# Substitutions in a nanobody against a Knr4/Smi1-like protein

The target was a Knr4/Smi1-like domain-containing protein from Chitinophaga.

Target sequence, possibly a single domain: MSNWTDDMIDYWRGRQVLLNEGTLIEMIAETESLICYRFPGDFKELYLQADGFATPGEADWPFCMWSLERITSEYLAHPTTDFIGFGEWIDTRTVIGFLKWKSGVYFQKQPQIAVAGTFRESLERMIDNEGQLQEES

Starting nanobody, numbered sequentially along the chain: QVQLVESGGGLVQAGGSLRLSCAASGFTDPPRLMYWYRQAPGKEREWVAAIITINGRTEYADSVKGRFTISRDNAKNTVYLQMNSLKPEDTAVYYCYVLKRRRYWGQGTQVTVSA

This is the structural model for those sequences.
Amino acid sequence: MSNWTDDMIDYWRGRQVLLNEGTLIEMIAETESLICYRFPGDFKELYLQADGFATPGEADWPFCMWSLERITSEYLAHPTTDFIGFGEWIDTRTVIGFLKWKSGVYFQKQPQIAVAGTFRESLERMIDNEGQLQEES
Amino acid sequence: QVQLVESGGGLVQAGGSLRLSCAASGFTDPPRLMYWYRQAPGKEREWVAAIITINGRTEYADSVKGRFTISRDNAKNTVYLQMNSLKPEDTAVYYCYVLKRRRYWGQGTQVTVSA
Repeated sequence: MSNWTDDMIDYWRGRQVLLNEGTLIEMIAETESLICYRFPGDFKELYLQADGFATPGEADWPFCMWSLERITSEYLAHPTTDFIGFGEWIDTRTVIGFLKWKSGVYFQKQPQIAVAGTFRESLERMIDNEGQLQEES
Repeated sequence: QVQLVESGGGLVQAGGSLRLSCAASGFTDPPRLMYWYRQAPGKEREWVAAIITINGRTEYADSVKGRFTISRDNAKNTVYLQMNSLKPEDTAVYYCYVLKRRRYWGQGTQVTVSA
């Protein structure tokens, strides 16, 4: 029986998403140190299997999940923010991510309202909504 | 196959300048972040500067702000550290560093600043 990360990866591969190889727990820890943030457990589970999406591709999926390197570089571009982005919609450049001081997933431009309660939930809801995600009302 | 090769170190008087280079090769995708670290004798390795190579934004340790400038040559996949107003406490081996899915360190280049 597959765990949720295997199912997620299989789904993305079926949509022609190219995935980076998984990272190591030591690399996640170094990223956490560089950005002063502890990633949630479900995020770590997935990144040990796949370090985000490889950017070039003919993917039939509208969302790009970032590598740890990109997560770090995007954070360091604006180092005074409490927001840790992990991905974006390609056409709108809408970014979602975490906040350092509360749980859940948030749009970068609307940090008042959670998009999803967990990282895993945000990804599962994208699958249920053809790659789109709406704010919780 | 990944290589980071530093150059440009040397001996310089206090108040002088040096320009370090780091040539990166062997990466399938170009690094998004490149760093300079340094290690003085008997001390732990410390971060000095970082550049986000795609948009050119930079960050510096407080001890070097205003004196050091990190920059990048897009065409050569090379990062530079311009070090001005050098002080004896800047004496160290300077290392280029990339973190992707692994840690990549250069072999280092010695900078010695005489009083």

Every structure and binding outcome here came from prediction, and none from experiment.

## Design 1: p.Arg103Gly

Arg103, in the binder's CDR3, lay against target Met27 and Glu30 and formed a salt bridge with the glutamate. With glycine in its place, the modelled interaction became weaker than in the starting nanobody, which remained the reference. The variant could not be placed reliably on the target. Glycine has no side chain, so both the charge pairing and the cover over Met27 were presumably lost.

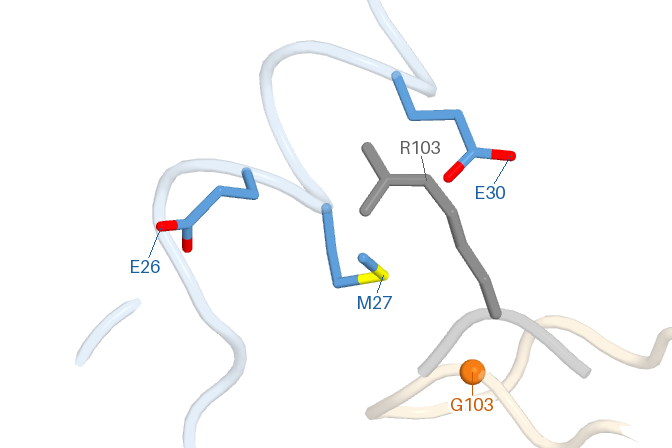
The p.Arg103Gly substitution beside target Glu26, Met27 and Glu30, with the old side chain in gray, the new residue in orange and target residues in blue. Throughout, dashed lines are the polar contacts of just the one model drawn; the text goes by what most predictions agree on, which may be fewer bonds.

## Design 2: p.Lys100Gln + p.Arg103His

Two CDR3 residues changed together: Lys100, salt-bridged to target Glu69, and Arg103, paired with target Glu30. The modelled interaction weakened greatly, and the reference stood. No dependable binding mode emerged. Glutamine is neutral and histidine mostly so, which suggested that both salt bridges had gone, although the effect of each substitution could not be separated.

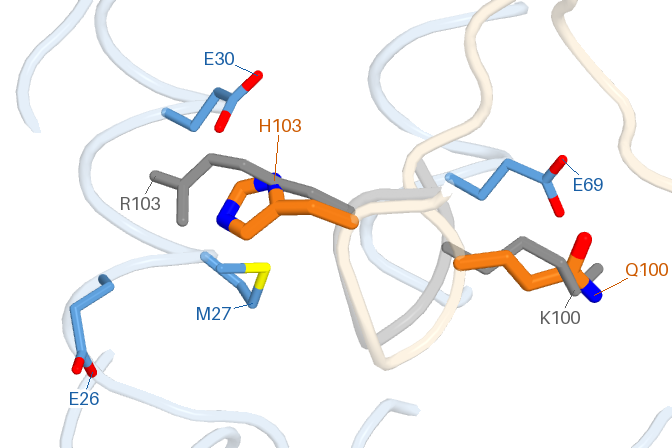
The p.Lys100Gln + p.Arg103His variant laid onto the earlier design's pose, near target Met27, Glu30 and Glu69.

## Design 3: p.Leu33Pro

In CDR1, Leu33 made a backbone hydrogen bond to target Glu69 and rested on Thr72 and Ser73 of the same helix. Proline made the modelled interaction much weaker and was not kept. The position of the binder became uncertain. Proline lacks an amide hydrogen and restricts the backbone, so it may have disrupted the hydrogen bond or the loop shape supporting it.

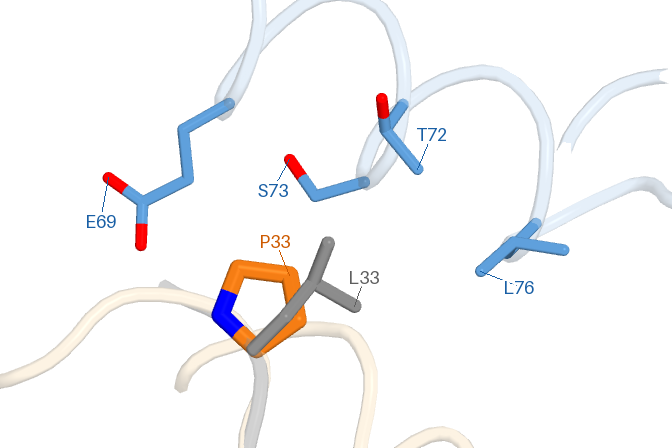
The p.Leu33Pro variant superimposed on the earlier design's pose, with target Glu69, Thr72, Ser73 and Leu76.

## Design 4: p.Pro31Val

Pro31 of CDR1 only grazed target Glu69. When valine replaced it, the modelled interaction grew stronger, and this design became the reference. Valine was just as peripheral, but new contacts appeared in CDR3, where binder Arg101 met target Thr23 and binder Arg102 met target Leu24. Local contacts did not explain the gain; releasing the proline's constraint perhaps let the binder settle differently.

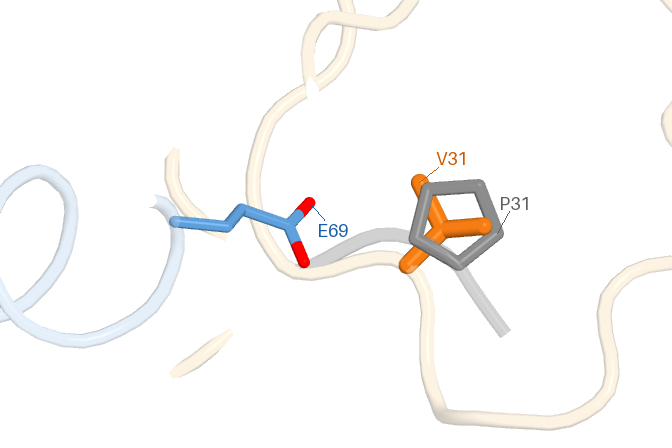
The p.Pro31Val substitution next to target Glu69.

## Design 5: p.Arg32Asn + p.Ile52Val

Arg32 of CDR1 hydrogen-bonded through its backbone to target Glu69 and lay along Glu69 and Arg70, close to the latter's positive charge. Ile52 of CDR2 covered target Ser73, Leu76 and Ala77. A far weaker modelled interaction followed the double substitution, which was dropped. The complex could not be modelled with confidence. Both replacements were smaller, and lost contact with the helix may have outweighed any relief of charge repulsion, but neither was tested alone.

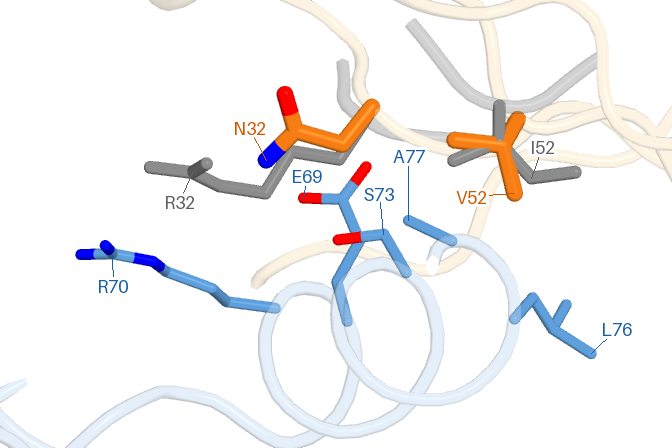
The p.Arg32Asn + p.Ile52Val substitutions with target Glu69, Arg70, Ser73, Leu76 and Ala77.

## Design 6: p.Leu99Phe

In the reference, CDR3 residue Leu99 sat against target Met27 and Glu30. Phenylalanine weakened the modelled interaction and was set aside. The ring reached the same target residues, while binder Arg101 lost its contact with target Thr23. The rigid, bulkier side chain may have nudged CDR3 out of position without finding a new partner.

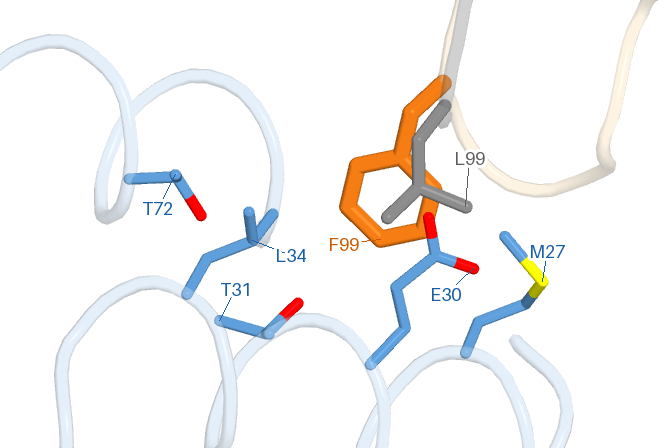
The p.Leu99Phe substitution facing target Met27, Glu30, Thr31 and Leu34.

## Design 7: p.Arg101Ser

Arg101 of CDR3 lay along the target loop at Asn20, Glu21 and Thr23, made a backbone hydrogen bond with Thr23, and formed a salt bridge to target Asp51. The modelled interaction was much weaker with serine, so arginine stayed. No reliable pose was found. Short and neutral, serine probably could neither span the loop nor replace the charge at Asp51.

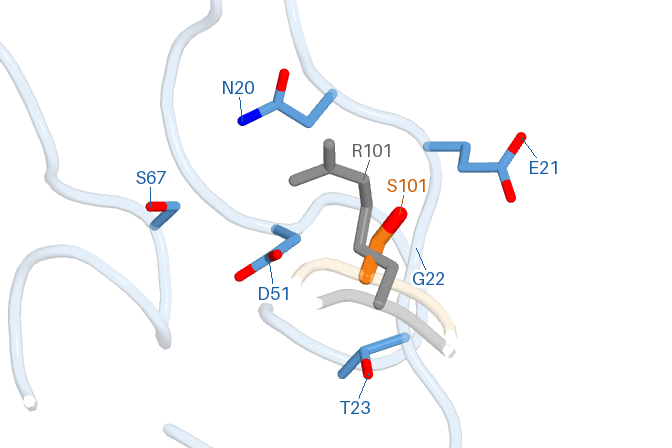
The p.Arg101Ser substitution near target Asn20, Glu21, Thr23 and Asp51.

## Design 8: p.Arg102Glu

The next CDR3 residue, Arg102, formed a salt bridge with target Glu21, hydrogen-bonded to the backbone of Gly22 and touched Leu24. Reversing its charge left the modelled interaction far weaker and the reference unchanged. The variant had no well-defined placement. A carboxylate would be expected to repel Glu21, and it cannot donate a hydrogen bond to a backbone carbonyl.

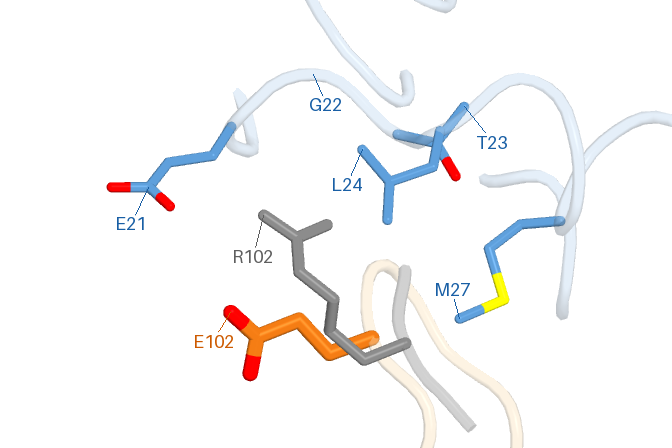
The p.Arg102Glu substitution beside target Glu21, Gly22 and Leu24.

## Design 9: p.Leu99Val + p.Arg101Glu

This design altered binder Leu99, which contacted target Met27 and Glu30, and binder Arg101, which joined the target's Asn20 loop to Asp51. Together the substitutions sharply weakened the modelled interaction, and neither was retained. How the variant would sit was unresolved. A negative charge facing Asp51 and Glu21 was a plausible cause, though the shorter valine may also have contributed.

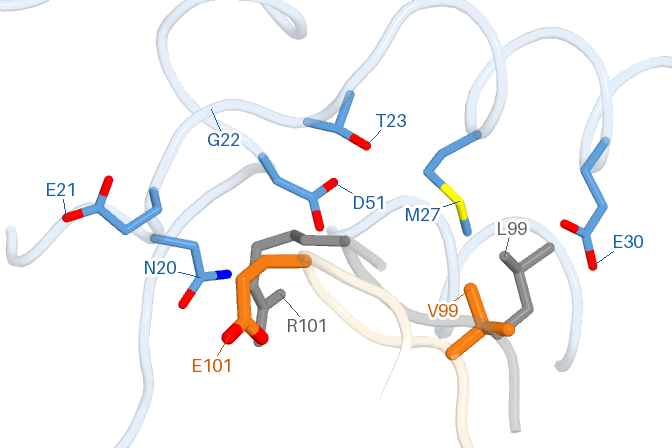
The p.Leu99Val + p.Arg101Glu substitutions with target Asn20, Glu21, Met27, Glu30 and Asp51.

## Design 10: p.Arg101Ile

Binder Arg101, with its loop contacts and its salt bridge to target Asp51, was next exchanged for isoleucine. Again the modelled interaction became much weaker, and the reference held. The prediction gave no trustworthy arrangement. A branched hydrocarbon apparently could not stand in for a long, charged side chain at this polar site.

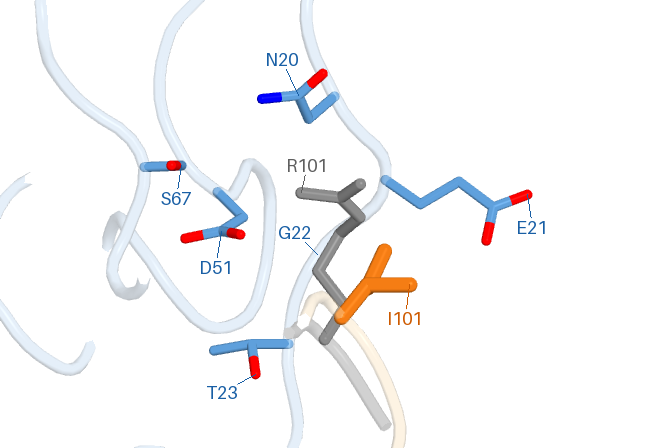
The p.Arg101Ile substitution among target Asn20, Glu21, Thr23 and Asp51.

## Design 11: p.Tyr97Asn

Tyr97, at the base of CDR3, hydrogen-bonded to target Glu30. Asparagine gave a much weaker modelled interaction and was discarded. The binder's location was left in doubt. Asparagine can form hydrogen bonds but has far less reach and bulk, so the loss may have reflected the missing bond, poorer support for CDR3, or both.

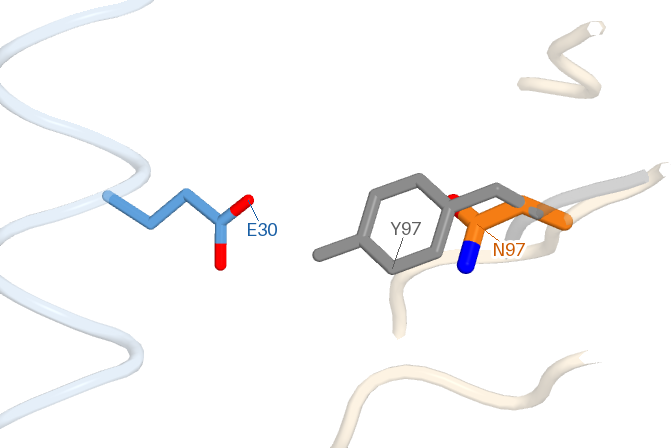
The p.Tyr97Asn substitution opposite target Glu30.

## Design 12: p.Arg32Trp

Binder Arg32 lay against target Glu69 and Arg70, with a backbone hydrogen bond to the former and a like charge near the latter. Tryptophan strengthened the modelled interaction, and this design took over as the reference.

Trp32 kept those contacts and added a backbone hydrogen bond to target Ser73, which binder Ile54 now also touched. A broad, neutral ring probably suited this spot because it covered the long target side chains without repelling Arg70. Binder Asp29 also no longer sat near the like charge of target Glu69. The hydrogen bond from binder Tyr97 to target Glu30 disappeared, suggesting that this bond alone had not explained the result of design 11.

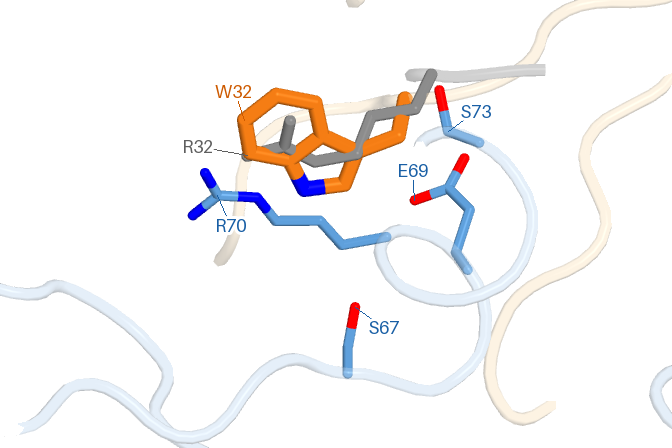
The p.Arg32Trp substitution with target Ser67, Glu69, Arg70 and Ser73.

## Design 13: p.Arg103Lys

In the new reference, binder Arg103 touched target Met27 and was salt-bridged to Glu30. With lysine the modelled interaction was essentially unchanged, and arginine was retained. Lysine reproduced both contacts. Set beside the glycine variant, this implied that the site needed a long, positive side chain but not specifically a guanidinium group.

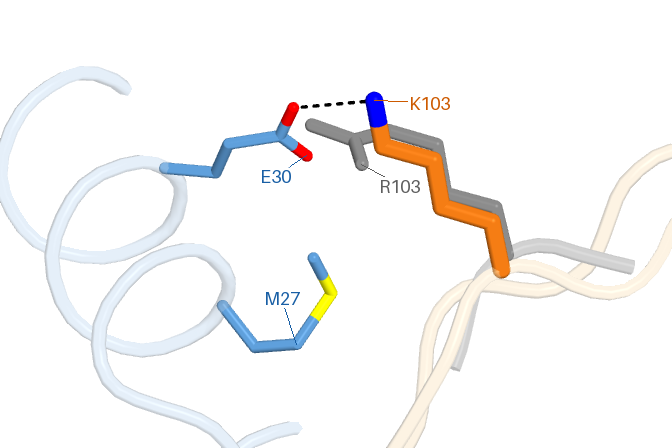
The p.Arg103Lys substitution beside target Met27 and Glu30.

## Design 14: p.Ile52His + p.Leu99Pro

Binder Ile52 rested on target Ser73, Leu76 and Ala77, while binder Leu99 touched target Glu30. Changing both weakened the modelled interaction, so the reference stayed. His52 kept only Leu76, and Pro99 merely brushed target Met27, Glu30 and Glu69. Binder Arg102 gained a hydrogen bond to the backbone of target Gly22, but this apparently did not offset the looser fit. Either substitution could have been responsible.

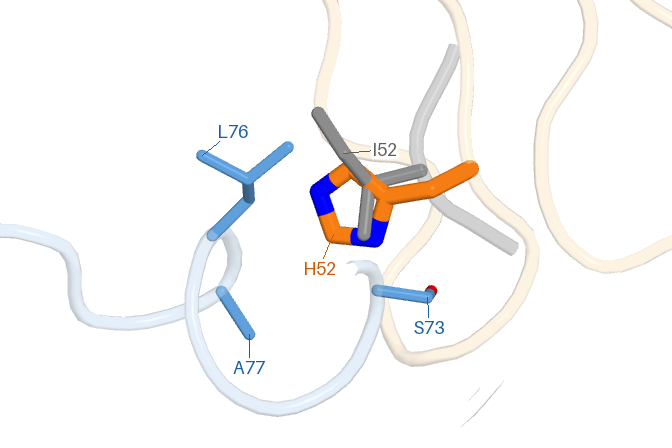
The p.Ile52His substitution near target Ser73, Leu76 and Ala77.

## Design 15: p.Ile52Met + p.Leu99Met

The same binder residues, Ile52 on the target's Ser73 to Ala77 stretch and Leu99 at target Glu30, both became methionine. The modelled interaction got stronger, and the pair entered the reference.

Met52 contacted target Ser73 and Leu76 but not Ala77, and Met99 reached target Met27 as well as Glu30. Elsewhere, binder Leu33 lost packing against target Glu69 and Ser73, binder Ile54 left Ser73, and binder Asp29 again approached Glu69. These mixed changes did not clearly explain the gain. Flexible, unbranched methionine may have adapted better to the helical surfaces, but neither substitution could be credited alone.

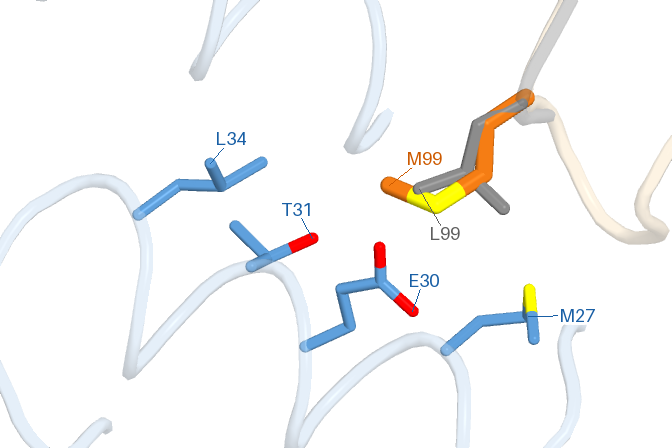
The p.Leu99Met substitution facing target Met27, Glu30, Thr31 and Leu34.

## Design 16: p.Arg101Met

Binder Arg101 now ran along target Asn20, Glu21, Gly22 and Thr23, still salt-bridged to Asp51. Methionine left the modelled interaction far weaker and was not adopted. It touched Asn20, Glu21 and Asp51 but lost Gly22, Thr23 and the salt bridge. Binder Asp29 moved away from target Glu69 and hydrogen-bonded to target Thr55, evidently without compensating. Since serine and isoleucine had also fared poorly, reach and positive charge together seemed to matter.

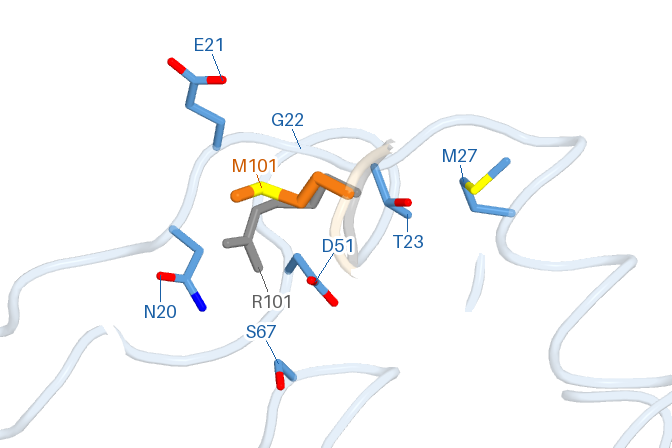
The p.Arg101Met substitution with target Asn20, Glu21, Gly22, Thr23 and Asp51.

## The final design

Design 15 was the best overall, carrying p.Pro31Val + p.Arg32Trp + p.Ile52Met + p.Leu99Met. Its modelled interaction was much stronger than that of the starting nanobody, and its interface was predicted with confidence.

Final sequence: QVQLVESGGGLVQAGGSLRLSCAASGFTDPVWLMYWYRQAPGKEREWVAAIMTINGRTEYADSVKGRFTISRDNAKNTVYLQMNSLKPEDTAVYYCYVMKRRRYWGQGTQVTVSA

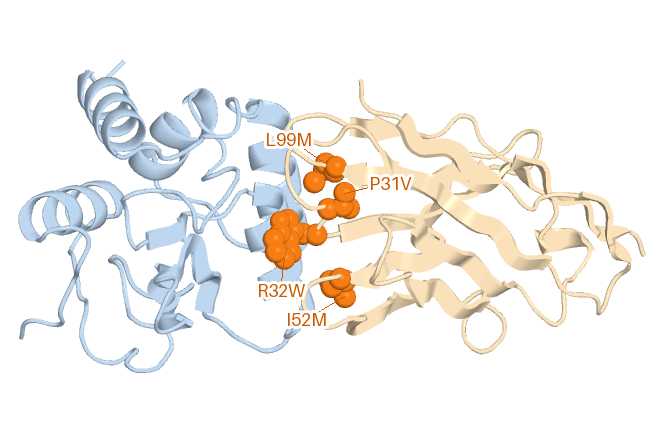
The whole final complex, with the target in pale blue, the binder in pale orange and the side chains that differ from the start as orange spheres.

## What this target wants from a binder

The predictions favored a positively charged CDR3 facing the target's acidic residues. Binder Arg101 paired with Asp51 and covered the loop from Asn20 to Thr23, and no replacement tried was tolerated. Binder position 103 accepted arginine or lysine opposite Glu30. Binder Lys100 paired with Glu69, although it was never changed alone. Arginine was also preferred to glutamate at binder position 102, and tyrosine to asparagine at 97, even though neither featured among the final contacts.

Along the target helix from Glu69 to Ala77, the predictions favored neutral, largely hydrophobic side chains: tryptophan at binder position 32 and leucine at 33, both hydrogen-bonding through their backbones, with valine preceding them at 31. Methionines at binder positions 52 and 99 were favored as a pair, the first against target Ser73 and Leu76 and the second against Met27 and Glu30.

The predictions argued against removing or reversing CDR3's positive charges, and against proline at binder position 33, phenylalanine at 99, or shorter side chains at 32 and 52 together.